# A nanobody against a PqqD family peptide chaperone

A glutamate on a target helix, flanked by a tryptophan and a leucine, marked the centre of this site, with an arginine-bearing strand to one side. The target was the HPr-rel-A system PqqD family peptide chaperone from Actinomycetota, possibly a single domain of it, and the binder was a 125-residue nanobody. Every structure and every effect on binding described here came from computational prediction, not measurement.

Target sequence: MDERHPETPERSGEVWVRRETERVAVYVPATGQLHALNASALAIWELCDGMTTIDEMIRAVAELTDAGLEQAERDVVRTLDELAERGLVER

Starting nanobody: DVQLVESGGGLVNPGGSLRLSCAASGRTFSRRTMGWFRQAPGKEREFVVAITPYGLIFDAVSLEGRFTISRDNAKNTVYLQINSLRPEDTAVYYCASAKKRISKRLLLPSGYDYWGQGTLVTVSS

The two are predicted to dock like this:
């Protein structure tokens, strides 16, 4: 099996999550920061369980959308970079 | 090894509202996507709405946003708020626990491995 993205990102640390009307707010006690996640970012963040490869996330996103695998790959990688920059996942 | 028990069904007038509850037993609730389905007499079980552990919502477009799901992980409970009830909403409503957290099969009964016995909602005509 040929895997291009074998990493298994994991959601960082302790967080507090609150569902709001249009989005989800994630509070990180360690940094005191609050992040708002839209539906696509939340879906990818939910998949970051330390056991799901990025390749698997790409296939899941492609299945859930009409986007092809190349578009899903760009979206997943970009979103993971943003989540990591904000300290919400570890790669 | 999960039991799901729905409650809150009953007879309601058109235009009314109703809140259904689904109490889960077992330790896996907080890690599971939970869904609501309904089955009207003579029809197939129909997807209504689902919610992931962190609050991502999948809903049926045909229901025009009248059905709102929420969850309380501390109480192991999922809720379905039904507003602007219509006679065609008459059905047995089922709570279900999904096999996978996020999947296209969340819109289908085959995506779920645990089911409650259902609660009947009757909207008078």

Numbering runs sequentially along each chain, not by an antibody scheme. In the starting model, the central target residue, Glu46, formed hydrogen bonds with binder Thr52 and the Tyr54 backbone in CDR2, and a salt bridge with Arg101 in CDR3. Binder Leu56 rested on target Ala39, Leu42 and Ala43. Each variant was made from, and compared with, the best design at that point, called the incumbent.

## The base of CDR3 and the contacts around Glu46

Ala98Ser ranked better and became the incumbent. Neither side chain touched the target consistently, but contacts changed elsewhere. Binder Tyr54 gained a hydrogen bond to target Arg11, and binder Phe58 settled against target Leu64. Binder Arg101 traded its salt bridge with target Glu46 for a hydrogen bond to that residue's backbone. The serine may have acted indirectly, by adjusting how CDR3 sat.

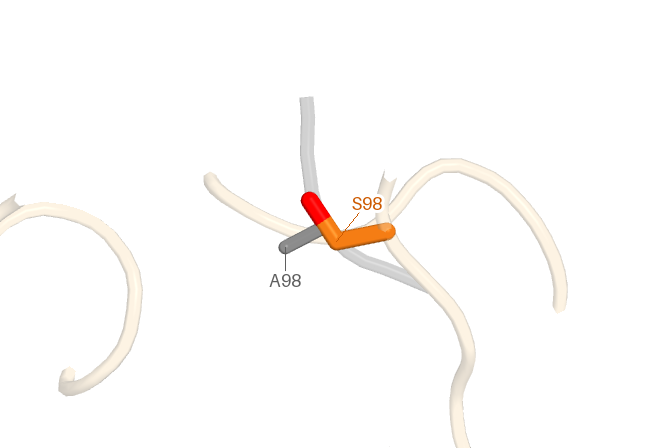
Binder replacement Ala98Ser, with the old side chain gray and the new one orange; target residues, blue in the close-ups, are too distant to appear here. In every panel, a dashed line is a polar contact in that particular model; some don't hold up in repeat predictions, and the text doesn't count them.

Ile57Thr/Ser98Ala ranked worse. Binder Ile57 had lain against target Arg19, which the smaller, more polar threonine only grazed. Position 98 still made no lasting contact, but the three interactions that had arrived with serine disappeared. The reversion alone might explain the decline, so the cost of the threonine remained unknown.

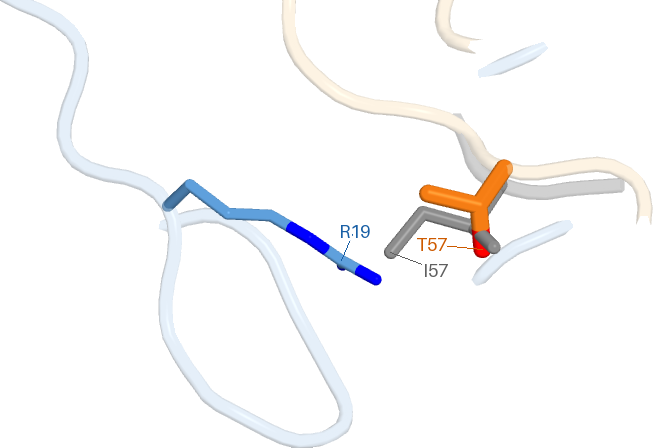
Binder replacement Ile57Thr beside target Arg19.

With Arg101Met, the modelled interface deteriorated. Although close to the like charge of target Arg11, the binder's arginine had bonded to the Glu46 backbone, leaned on Leu47 and formed a salt bridge with Asp49. Methionine merely brushed Glu46, and the contacts from binder Tyr54 to Arg11 and Phe58 to Leu64 were also lost. Pairing with this acidic surface apparently outweighed any repulsion from Arg11.

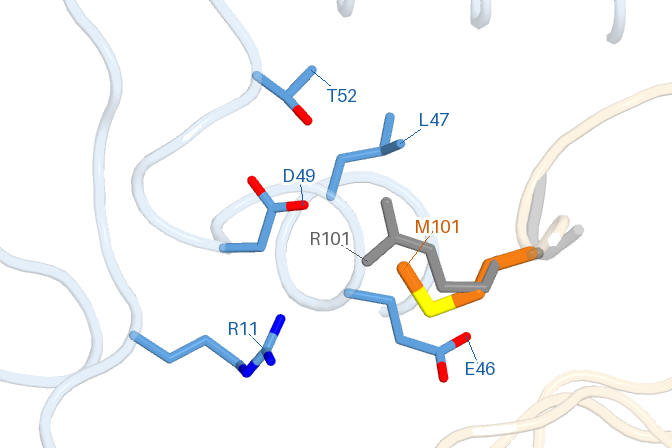
Binder replacement Arg101Met among target Arg11, Glu46, Leu47, Asp49 and Thr52.

## CDR2 between the helix and the strand

Tyr54Glu ranked far worse, and the complex could no longer be placed reliably. The binder's tyrosine had covered target Arg11, Val17, Trp45 and Glu46, with hydrogen bonds to Arg11 and, through its backbone, to Glu46. Glutamate could in principle pair with Arg11, but it lacks the ring, and that broad packing surface probably mattered more.

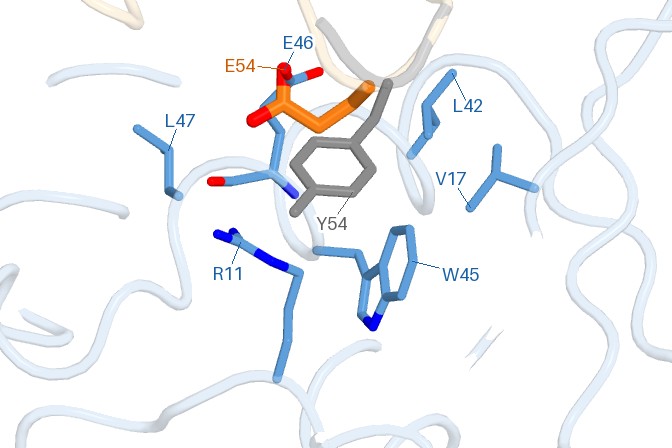
Binder replacement Tyr54Glu, overlaid on the earlier pose, with target Arg11, Val17, Trp45 and Glu46.

Gly55Leu ranked far better and joined Ser98 in the incumbent. The binder's glycine had offered only a backbone hydrogen bond to target Arg19. Leucine kept that bond and added packing along Val17, Arg18 and Arg19. It seems to have filled vacant space against the strand, where valine and the aliphatic stems of arginines can suit a nonpolar partner.

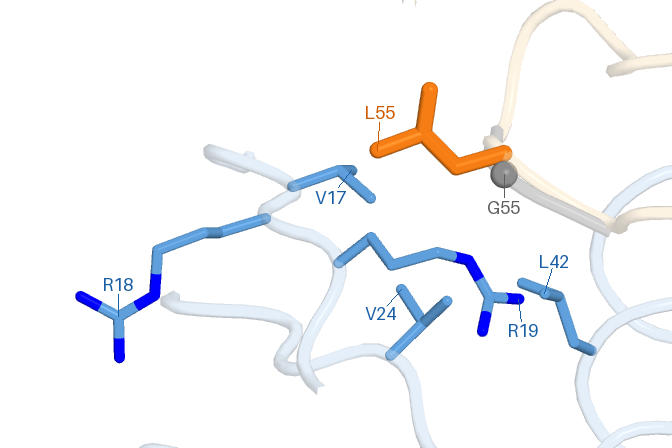
Binder replacement Gly55Leu against target Val17, Arg18, Arg19 and Val24.

The modelled interface deteriorated sharply with Leu55Glu/Arg101Glu, which gave no dependable arrangement of the chains. The pair removed the leucine that covered the target strand and reversed the charge that had engaged target Asp49 beside Glu46. Either could have been harmful, and this variant did not separate them.

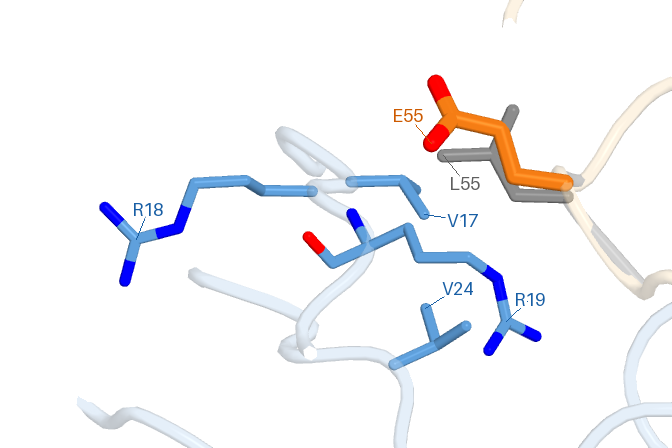
Binder replacement Leu55Glu, superimposed on the earlier pose, near target Val17, Arg18, Arg19 and Val24.

## CDR3 and the surface from Ala43 to Asp66

Lys104Tyr ranked much worse, leaving the binding mode uncertain. The binder's lysine had stretched across target Glu63 and Leu64 and formed a salt bridge with Asp66. Tyrosine offers packing surface but has neither the charge nor the flexibility that this acidic edge appeared to favor.

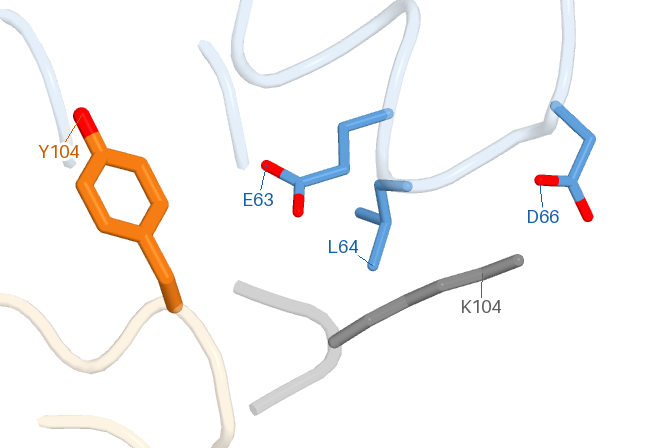
Binder replacement Lys104Tyr, placed on the earlier pose, with target Glu63, Leu64 and Asp66.

Phe58Leu/Ile102Arg also ranked far worse, with no trustworthy model of the complex. Binder Phe58 had contacted target Leu64, while Ile102 had sat on Ala43 and Leu47. A long, charged arginine would plausibly fit that nonpolar patch poorly, although the loss of the ring at 58 could share the blame.

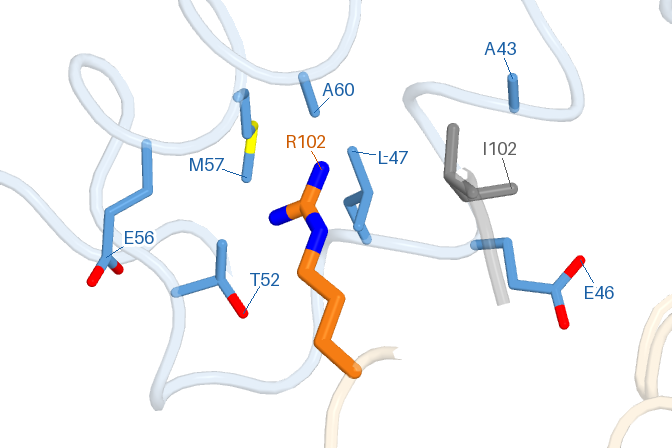
Binder replacement Ile102Arg, overlaid on the earlier pose, among target Ala43, Glu46, Leu47, Glu56 and Ala60.

Ile102Thr alone made the modelled interface deteriorate severely, and no convincing pose emerged. Threonine keeps isoleucine's branched shape but is shorter and carries a hydroxyl. It probably covered target Ala43 and Leu47 less well while bringing a polar group onto a nonpolar surface.

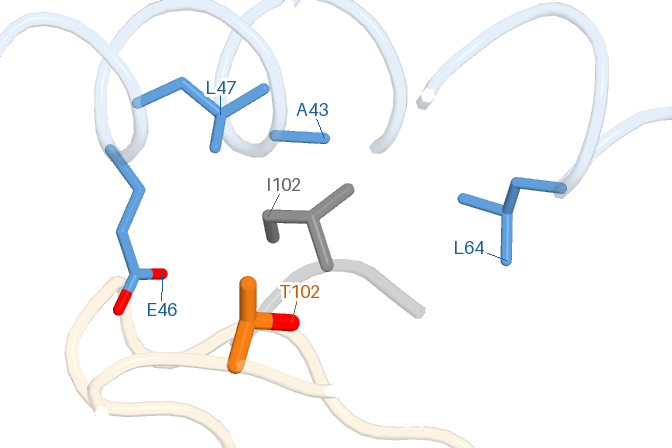
Binder replacement Ile102Thr, set on the earlier pose, with target Ala43, Glu46, Leu47 and Leu64.

Phe58Leu/Ile102Tyr ranked far below the incumbent. Its contacts could still be read: the binder's new leucine did not keep the phenylalanine's hold on target Leu64, and the tyrosine retained Leu47 but touched Ala60 instead of Ala43. The ring may have been too bulky for the isoleucine's seat, though the two replacements could not be judged separately.

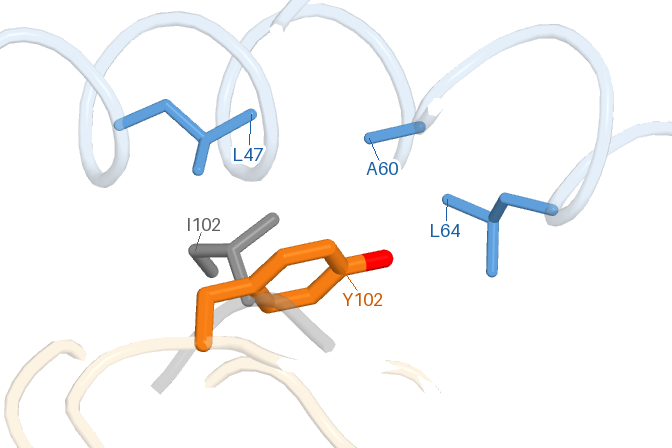
Binder replacement Ile102Tyr, with the old binder laid onto the new pose, beside target Leu47, Ala60 and Leu64.

Ile102Phe ranked far worse as well, and its placement on the target was unresolved. Phenylalanine is nonpolar, so hydrophobicity alone was evidently insufficient. Taken with the threonine result, this suggested that target Ala43 and Leu47 called for something close to isoleucine in size, shape and polarity.

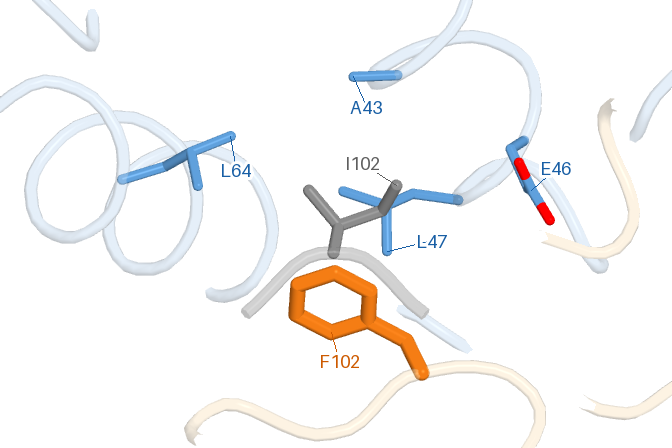
Binder replacement Ile102Phe, superimposed on the earlier pose, near target Ala43, Glu46, Leu47 and Leu64.

## The CDR2 turn and its CDR3 neighbor

Under Tyr54Asp, the modelled interface deteriorated greatly and no reliable pose remained. Aspartate is even shorter than glutamate and could hardly span target Arg11, Val17, Trp45 and Glu46 as the ring had. It would also put a negative charge near Glu46.

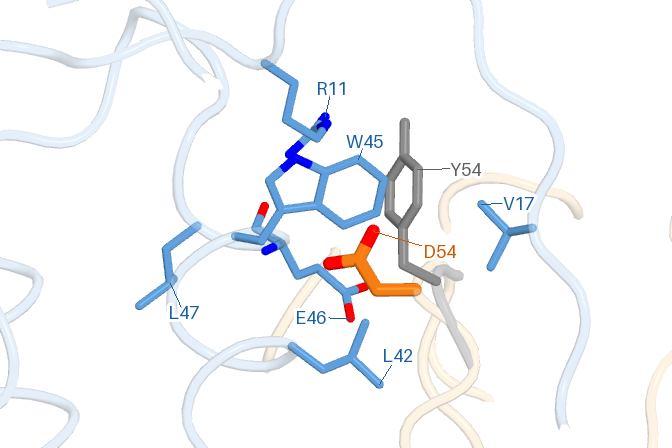
Binder replacement Tyr54Asp, placed on the earlier pose, with target Arg11, Val17, Trp45 and Glu46.

Pro53Lys/Ile102Met ranked much worse, again without a credible docking arrangement. Binder Pro53 had only skimmed target Glu46, but its rigidity may have shaped the turn carrying Tyr54. Methionine is nonpolar but lacks the compact branching that isoleucine had presented to target Ala43 and Leu47. Neither explanation could be singled out.

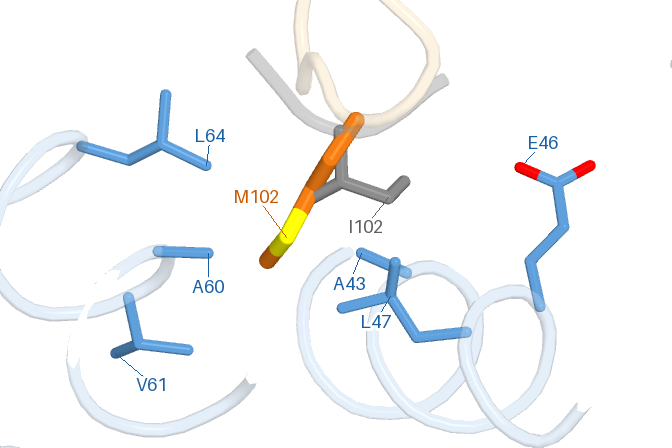
Binder replacement Ile102Met among target Ala43, Leu47, Ala60, Val61 and Leu64.

Tyr54Gln ranked far worse, and the model could not settle on a pose. Glutamine is neutral and can form hydrogen bonds, yet it fared much as the two acids had. Negative charge therefore could not be the whole explanation. The likelier common cause was loss of the aromatic surface against target Arg11, Val17, Trp45 and Glu46.

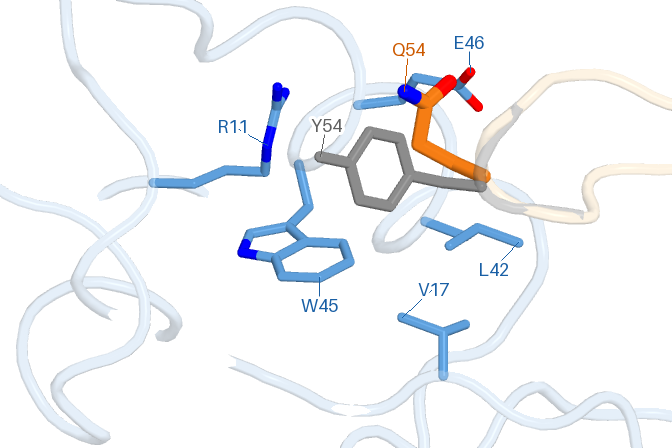
Binder replacement Tyr54Gln, overlaid on the earlier pose, beside target Arg11, Val17, Trp45 and Glu46.

Leu55Glu on its own ranked worse. The binder's glutamate kept the backbone hydrogen bond and packing with target Arg19, but lost Val17 and Arg18 and formed no salt bridge. Nonpolar coverage seemed more useful here than an opposite charge. Because this decline was milder than that of Leu55Glu/Arg101Glu, the charge reversal at 101 had probably added to the damage in that pair.

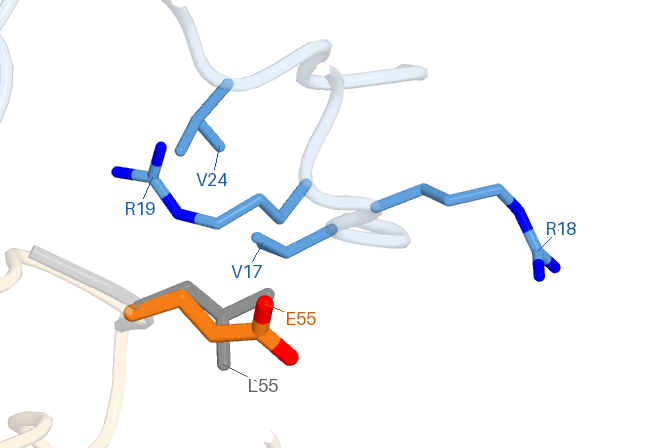
Binder replacement Leu55Glu against target Val17, Arg18, Arg19 and Val24.

## The far side of CDR3

With Leu108Ser/Ser110Gly, the modelled interface improved, and both replacements were carried forward. Neither binder position made a persistent target contact before or after, so direct contacts did not explain the gain. A change in loop shape was possible, but neither replacement could be credited alone.

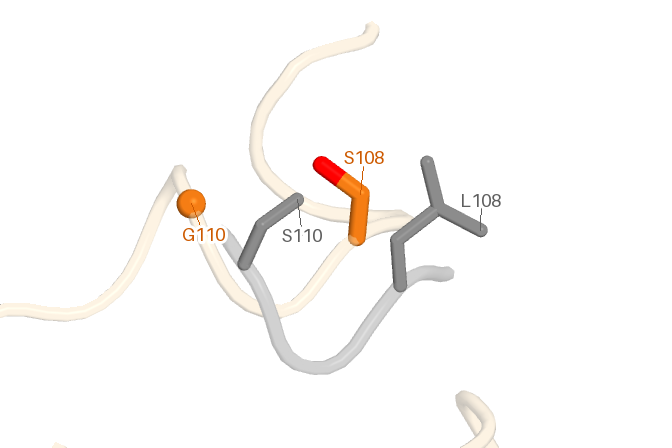
Binder replacements Leu108Ser/Ser110Gly, with no target residue near enough to be drawn.

## What the target favors

The best design, Gly55Leu/Ala98Ser/Leu108Ser/Ser110Gly, ranked far better than the start and had a confidently predicted interface.

Final nanobody: DVQLVESGGGLVNPGGSLRLSCAASGRTFSRRTMGWFRQAPGKEREFVVAITPYLLIFDAVSLEGRFTISRDNAKNTVYLQINSLRPEDTAVYYCASSKKRISKRLLSPGGYDYWGQGTLVTVSS

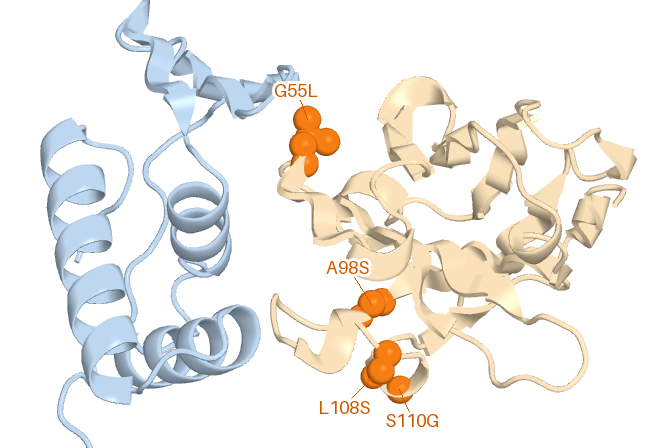
The whole final complex, with the target pale blue, the binder pale orange and the side chains that differ from the start as orange spheres.

In CDR2, the predictions favored tyrosine at binder position 54, spread over target Arg11, Val17, Trp45 and Glu46, and leucine at 55, covering Val17 to Arg19 while keeping its backbone hydrogen bond. Binder Thr52, Leu56, Ile57 and Phe58 also held contacts in the final model, but none was replaced alone.

In CDR3, they favored isoleucine at 102 on target Ala43 and Leu47, with a positive side chain on either side. Binder Lys104 paired with target Asp66. Binder Arg101 finished against target Leu47, Thr52 and Glu56, hydrogen-bonded to Thr52 and salt-bridged to Glu56. Its changing partners suggested a need for charge and reach more than one fixed bond. Away from the target, Ser98 and the Ser108/Gly110 pair were preferred.

The predictions argued against acids or glutamine at 54, glycine or glutamate at 55, smaller polar or bulky aromatic side chains at 102, and giving up the positive charge at 101 or 104.